Student: An arginine stands on a helix beside a row of strands in this target, a protein-glutamate O-methyltransferase from Gammaproteobacteria.
The target: MAWSLRTLPTLSQDQFVQWGKLLEERTGIQLVFQQKAWLESQIYSRLRDLGYDDYDSYYHFVAQDSIDSKLEWARLIDRIAVKETSFFRHRESIEYVRSYLQQKINNQSLQGSFDVWSLGCATGEEPYSLAMVVNDCFELAAISPYYGITAMDISSSALAAGRKGRYSKRRTEQVKPDEAKRYLQVCTDGSYEVVSKLRDRVCFTQSNIIHARQLPQVSVDVIFCQNLLVYFRRWLRRDVLNALVERLKPGGLLVVGLGEVMDWEHPEMQRTDDDQVQAYVRVER
The starting minibinder: MNEILEEILEDLKHILKFFKKSRNKGLLKGWLEFEIKEAKKYQTPDTKEIIEEIIEEVKEELEEV

Modelled complex:
Amino acid sequence: MAWSLRTLPTLSQDQFVQWGKLLEERTGIQLVFQQKAWLESQIYSRLRDLGYDDYDSYYHFVAQDSIDSKLEWARLIDRIAVKETSFFRHRESIEYVRSYLQQKINNQSLQGSFDVWSLGCATGEEPYSLAMVVNDCFELAAISPYYGITAMDISSSALAAGRKGRYSKRRTEQVKPDEAKRYLQVCTDGSYEVVSKLRDRVCFTQSNIIHARQLPQVSVDVIFCQNLLVYFRRWLRRDVLNALVERLKPGGLLVVGLGEVMDWEHPEMQRTDDDQVQAYVRVER
Amino acid sequence: MNEILEEILEDLKHILKFFKKSRNKGLLKGWLEFEIKEAKKYQTPDTKEIIEEIIEEVKEELEEV
Repeated sequence: MAWSLRTLPTLSQDQFVQWGKLLEERTGIQLVFQQKAWLESQIYSRLRDLGYDDYDSYYHFVAQDSIDSKLEWARLIDRIAVKETSFFRHRESIEYVRSYLQQKINNQSLQGSFDVWSLGCATGEEPYSLAMVVNDCFELAAISPYYGITAMDISSSALAAGRKGRYSKRRTEQVKPDEAKRYLQVCTDGSYEVVSKLRDRVCFTQSNIIHARQLPQVSVDVIFCQNLLVYFRRWLRRDVLNALVERLKPGGLLVVGLGEVMDWEHPEMQRTDDDQVQAYVRVER
Repeated sequence: MNEILEEILEDLKHILKFFKKSRNKGLLKGWLEFEIKEAKKYQTPDTKEIIEEIIEEVKEELEEV
């Protein structure tokens, strides 16, 4: 029966390798063999919706350079991209940014605006968590709040969700009651929405960080890059990190996921002395 | 208008909103210039006039800086 072949076929090992190479070329995400069944289910869902008879025909279409093929790639990436996150996913790292900004304010060394880059922001909980602690610092100091968060992800649907800033109660469980009182409001359906004064500080942009050298040549105060580099091969992690240093101000802070960066050294970066947070400061010049 | 182009234009309008009120215009100017390049890459003959109008609006905002 034709329907049983279309509903039951598995990716061959050769097809898995082929799709894995395409995915890594375009996103930097390295798949491991244990992910074969998961990848198969994502591809099969799209293949069935479009009416393709086999994986090779669908691969051929997706691999093309046409607009229609690029549209389908974007839809596939929206299914594949990791969107699991939460507010204050690693609170120690977010609080490290608070302490960093607090020290700059206390030392009167804050120059102009305070700018933060959130890489791999998914549905936006991370950049909003950063905005909460940054806004707290400015309000406590009673100074004009000149700051902004630029949030970046490859997934269009994740960015759209981040722009709305509306989350289920489960997604907000890590937000402390006093933080929620200041920065969240309850919607009629029981979900929570980030208040407009924070939403107006977070600019969501689509970009693929593996092309970090093509990003704007600007200087920001903080680059926050957690739960992203773990998907890349070590050489790609190093290449991305080197490009990110060029986008930091002198004295700027790079925060990565604890244990995600090993054997990376840069002559302009010094690792901070903290057991719970992996961060680096660009040397002053 | 195709979905890729629609998403690019939505991102561009979103970034432009922040650019108009931002004190860090250099940061957002670079992102606006990137999105303009992407929009030109995906435009088609039937969307060309609309894309050119949007690009001109963005360029006017960039020149005021």

Tutor: Every structure and binding outcome here is computed, not measured.

Student: Tell me plainly whether G30M/T44M helps or harms binding.

Tutor: Harms, by prediction. Neither the start nor this mutant, altered in its second helix and a loop, docks convincingly, so contacts offer no explanation.

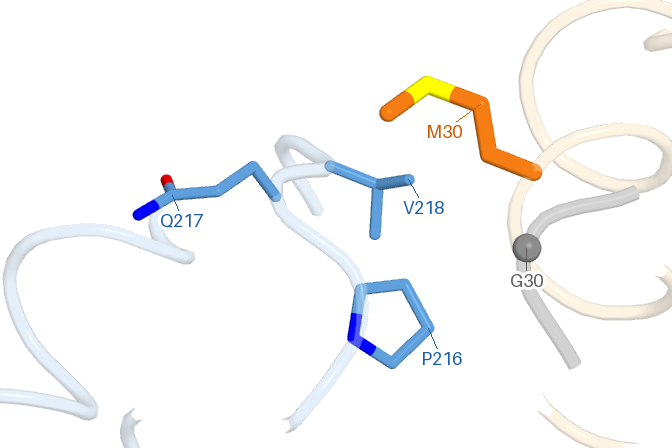
G30M near target Pro216 and Val218, with the old side chain gray, the new orange and target residues blue. The close-ups each come from a single predicted structure, whose polar contacts are dashed; the text follows the consensus of the predictions, so the two can differ.

Student: Is binding better after E3Q/L27D/F34S, or not?

Tutor: Not. It's predicted to be worse. Two greasy side chains on the second helix turn polar, but with docking still uncertain, the cause is unclear.

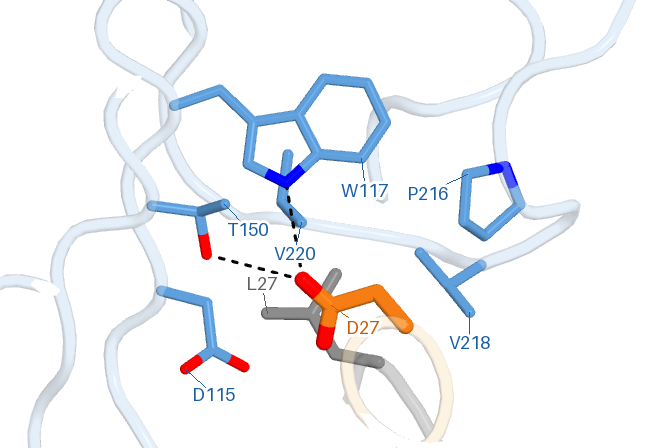
L27D near target Asp115, Trp117 and Val220.

Student: Say whether E7D/W31L raises binding.

Tutor: It does in the model, and this becomes the working design. A definite binding mode appears: the second helix's Leu31 rests against target Thr150, while the first helix's Asp7 grazes target Ser156 and Arg163. Perhaps tryptophan is too bulky, though both edits could contribute.

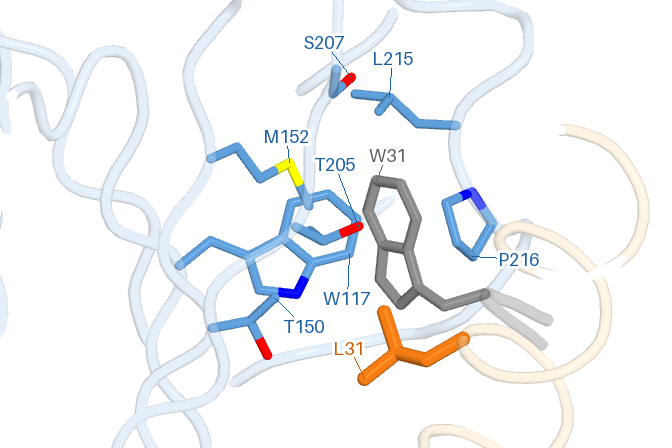
W31L near target Thr150, Met152 and Pro216.

Student: Does S22R/N24Q/F34S leave binding unchanged?

Tutor: No, predicted binding goes down, and docking turns uncertain. In the working design, loop residues Ser22 and Asn24 respectively brush and hydrogen-bond to target Asp115, while Phe34 leans on target Ser207. Any of these could matter.

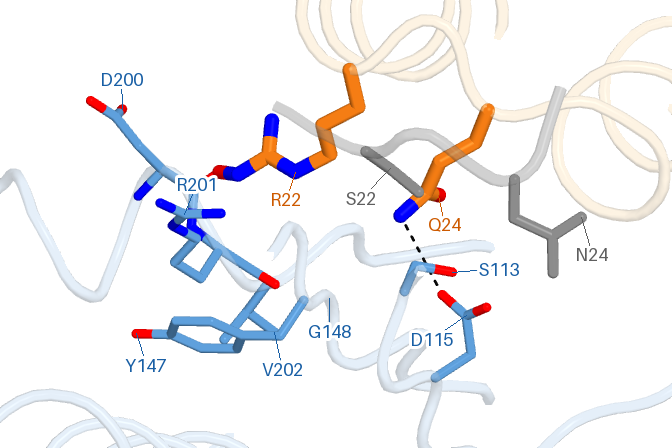
S22R/N24Q near target Ser113 and Asp115.

Student: Does G30N help or harm?

Tutor: Harms, the model says, leaving no reliable placement. Binder Gly30 skims target Pro216, so there may be little room for asparagine.

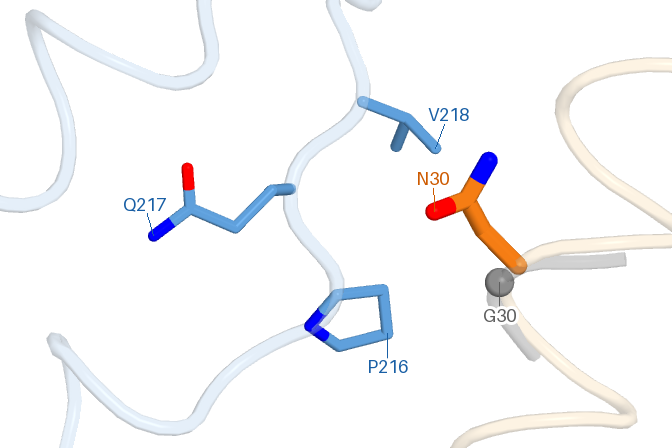
G30N near target Pro216, Gln217 and Val218.

Student: Is binding better after L31Q?

Tutor: No, it's predicted to be far worse. Leucine's fit against target Thr150 gives way to uncertain docking. Glutamine is similar in size, so burying its polar amide is the likely problem.

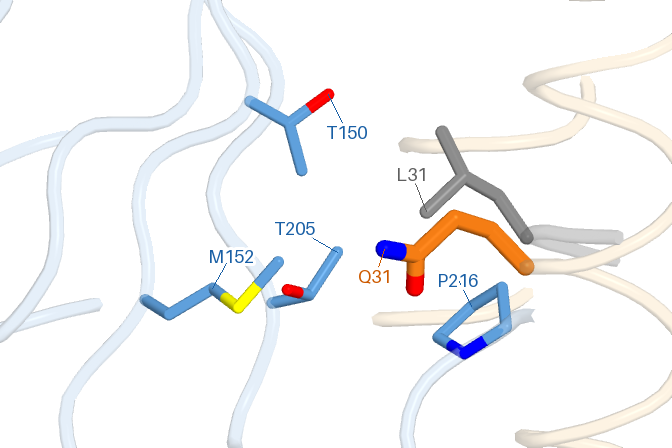
L31Q near target Thr150, Met152 and Thr205.

Student: Say whether D11E raises binding.

Tutor: It does, by prediction, and we keep it. Both acids on the first helix form a salt bridge with target Arg163, but the longer glutamate also meets Cys203 and Phe204, hydrogen-bonding to the latter's backbone. Binder His14 gains a bond to target Val202's backbone.

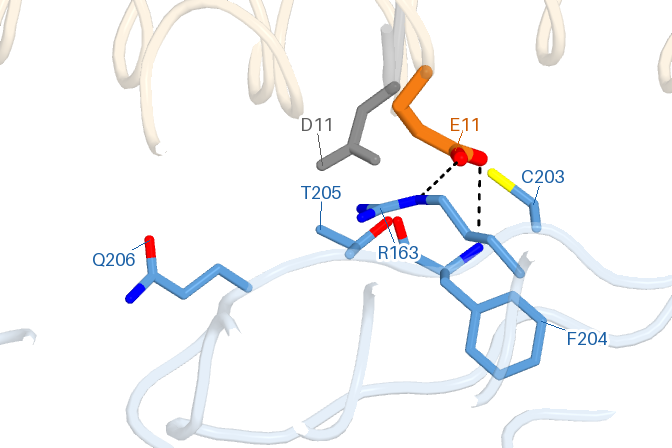
D11E near target Arg163, Cys203 and Phe204.

Student: Does N2D/I15A/L28Y leave binding unchanged?

Tutor: No, computed binding goes up, and all three join the working design. Binder position 2 trades contact with target Leu71 for a salt bridge to Arg75. Ala15 eases off target Cys203, and Tyr28 brushes target Asp115 and Thr150, where leucine makes no lasting contact. Binder Glu11 shifts its backbone bond to target Gln206. The charge pairing is plausible, but no edit earns sole credit.

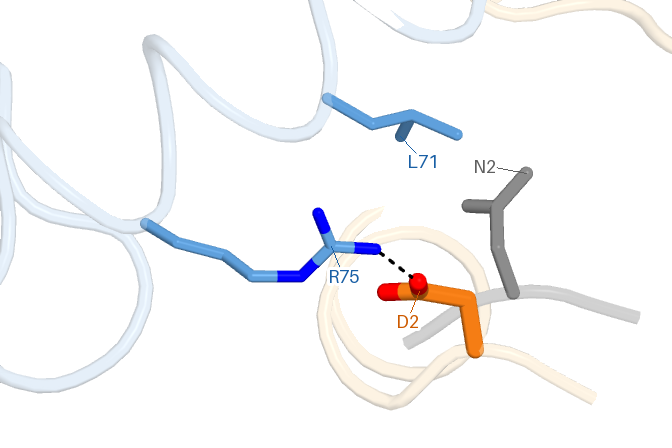
N2D near target Leu71 and Arg75.

Student: Tell me whether E11D/F18Y/E35D helps or harms.

Tutor: Harms, as modelled. Asp11 keeps target Arg163 but loses Gln206, and the shorter Asp35 drops the second helix's hydrogen bond to target Thr205. On the first helix, Tyr18 covers target Asp200 through Cys203 as phenylalanine does, adding backbone bonds that apparently don't compensate.

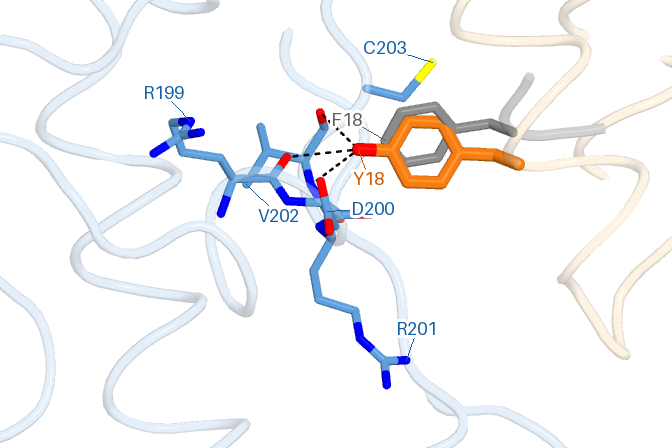
F18Y near target Asp200, Arg201 and Val202.

Student: Is binding better after D7Q/F18Y/Y28H, or not?

Tutor: Not. The prediction is worse. Gln7 bonds to target Ser157's backbone and Tyr18 to target Tyr146, while His28 slips away from target Thr150 and Cys203. Extra hydrogen bonds evidently guarantee nothing. Both Tyr18 mutants fare worse, but neither isolates it.

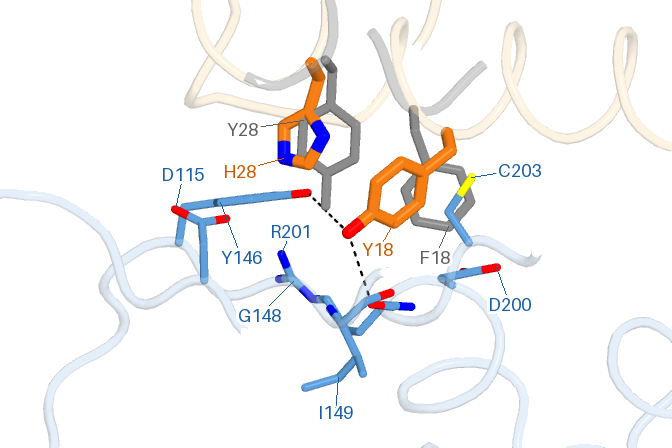
F18Y/Y28H near target Asp115, Tyr146 and Arg201.

Student: Say whether E11D alone raises binding.

Tutor: It doesn't; predicted binding is about flat, so Glu11 stays. Aspartate loses target Gln206 but holds Arg163, and binder His14 picks up target Phe204. Glutamate's earlier advantage seems to depend on its surroundings, and the E11D/F18Y/E35D setback probably involves the other edits.

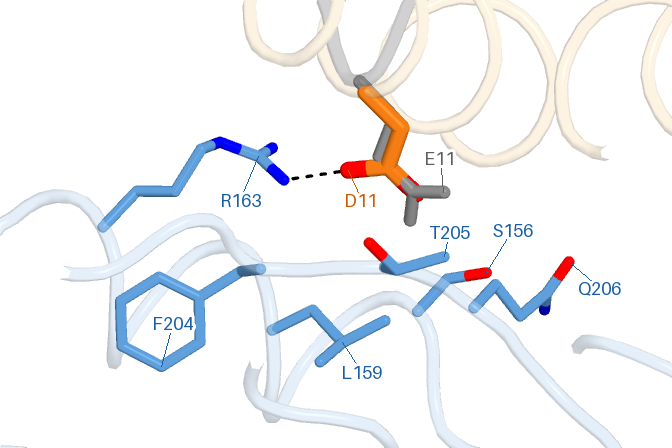
E11D near target Arg163, Phe204 and Gln206.

Student: Does G30A leave binding unchanged?

Tutor: No, it goes up in the model, and Ala30 is carried forward. It lightly touches target Val218 as well as Pro216. Binder Leu31 now meets Pro216 too, and Tyr28 hydrogen-bonds to target Asp115, though Phe34 leaves target Ser207. A methyl probably steadies the helix and fits where larger groups cannot.

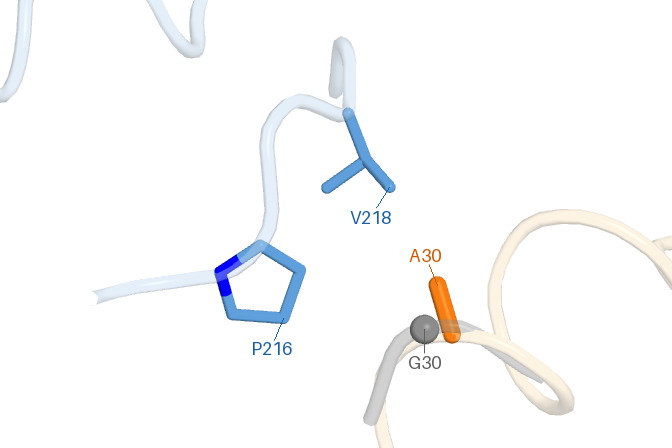
G30A near target Pro216 and Val218.

Student: Does K21F/R23H/Y28L help or harm?

Tutor: Harms, with a large predicted drop. Phe21 settles against target Asp200 and Arg201, where lysine only brushes Asp200. But His23 lacks arginine's hydrogen bond to target Tyr146, Leu28 abandons target Asp115, and binder Asn24 loses target Ser113. The polar network around the binder's loop seems to unravel.

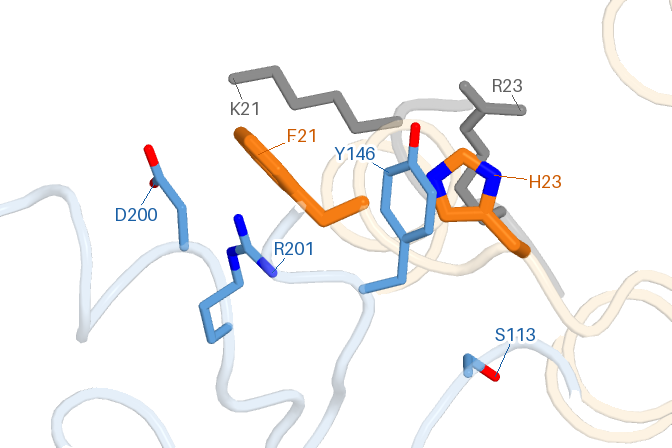
K21F/R23H near target Tyr146, Asp200 and Arg201.

Student: Is binding better after H14Q/F34L/K37E?

Tutor: No, it's computed to be worse. Gln14 preserves histidine's contacts, adding a bond to target Phe204's backbone, and position 37 stays off the target. Leu34 keeps target Pro216 but misses Leu215, and binder Tyr28's bond to target Asp115 goes. The missing ring is one suspect.

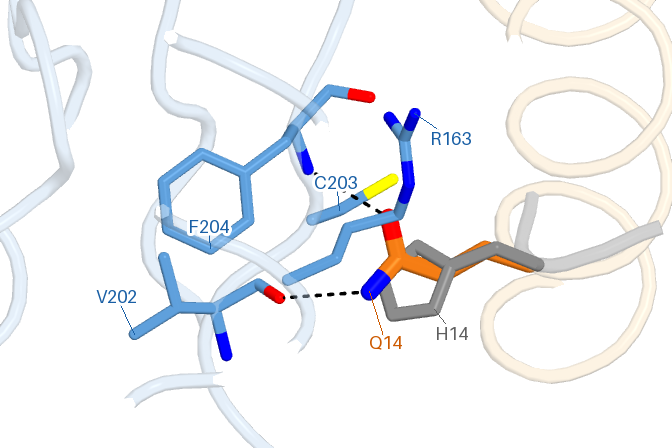
H14Q near target Arg163, Val202 and Phe204.

Student: Say whether D2Y/R23T raises binding.

Tutor: It doesn't; it lowers predicted binding. Uncharged Tyr2 forfeits the salt bridge to target Arg75. The short Thr23 touches target Tyr146 without hydrogen-bonding, and binder Tyr28 again loses its bond to target Asp115. Either edit could be responsible.

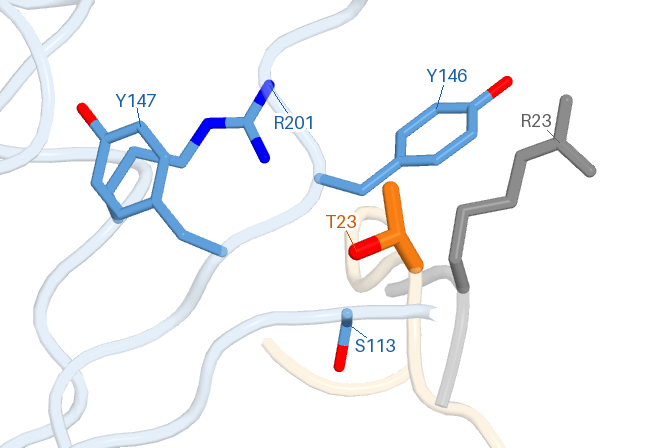
R23T near target Ser113 and Tyr146.

Student: Does Y42F leave binding unchanged?

Tutor: Yes, essentially, by prediction, so Tyr42 stays. Either ring on the second helix lies against target Lys70 and Leu71, suggesting the hydroxyl is dispensable.

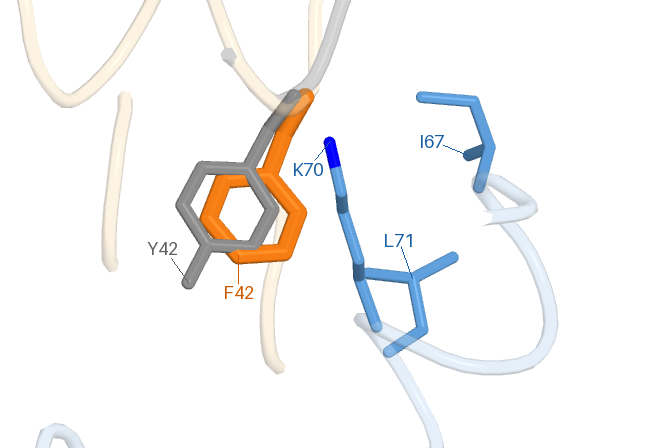
Y42F near target Ile67, Lys70 and Leu71.

Student: Tell me plainly whether L5E/D7R helps or harms.

Tutor: Neither, really, in the model, and it isn't kept. Glu5 contacts target Leu71 as leucine does. Arg7 replaces aspartate's glancing contacts with a salt bridge to target Asp78 and packing on Ser156 and Ser157. The contacts don't explain why no gain follows.

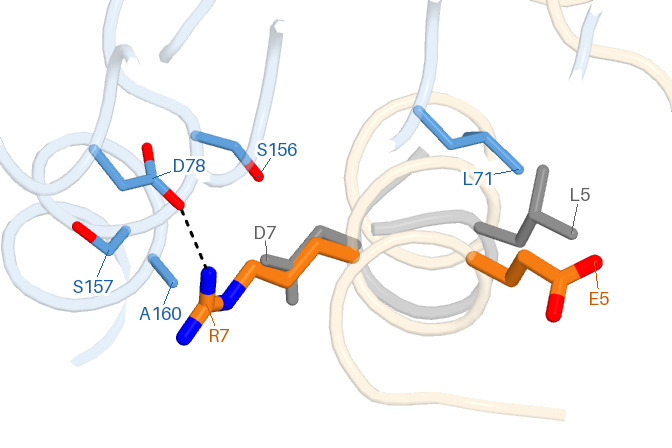
L5E/D7R near target Leu71, Asp78 and Ser156.

Student: Which design comes out best overall?

Tutor: The one carrying N2D/E7D/D11E/I15A/L28Y/G30A/W31L, with a confidently modelled interface and far better predicted binding than the start.
Its sequence: MDEILEDILEELKHALKFFKKSRNKGLYKALLEFEIKEAKKYQTPDTKEIIEEIIEEVKEELEEV

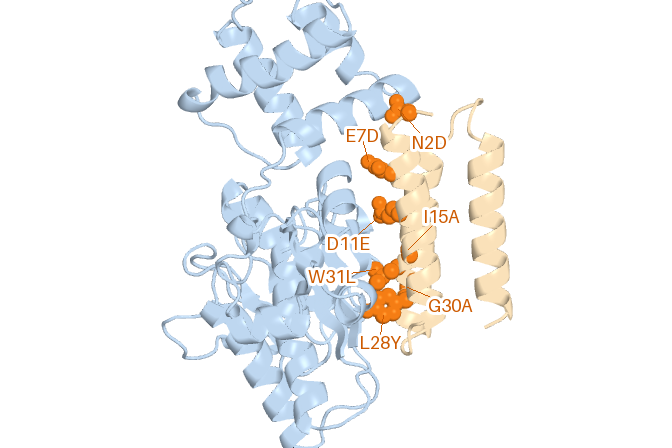
The final complex, with the target pale blue, the binder pale orange and changed side chains as orange spheres.

Student: So what does this target want from a binder?

Tutor: The predictions favor a nonpolar core on the binder's second helix: Leu31 against target Thr150 and Pro216, a small Ala30 beside it, Leu27 on target Val218 and Val220, and Phe34 on target Leu215. Either aromatic ring serves at 42. On the first helix, Phe18 and His14 cover the target strand around Cys203, while Ile4 and Leu5 meet target Leu71.

Around that, they favor binder acids at 11 and 2, facing target Arg163 and Arg75, and hydrogen bonds from Arg23 to target Tyr146, Asn24 and Tyr28 to target Asp115, and Glu35 to target Thr205, though most of these positions change only in groups. They argue against glutamine at 31, side chains larger than alanine at 30, and, more tentatively, tryptophan at 31, tyrosine at 18 or stripping the polar contacts around the loop.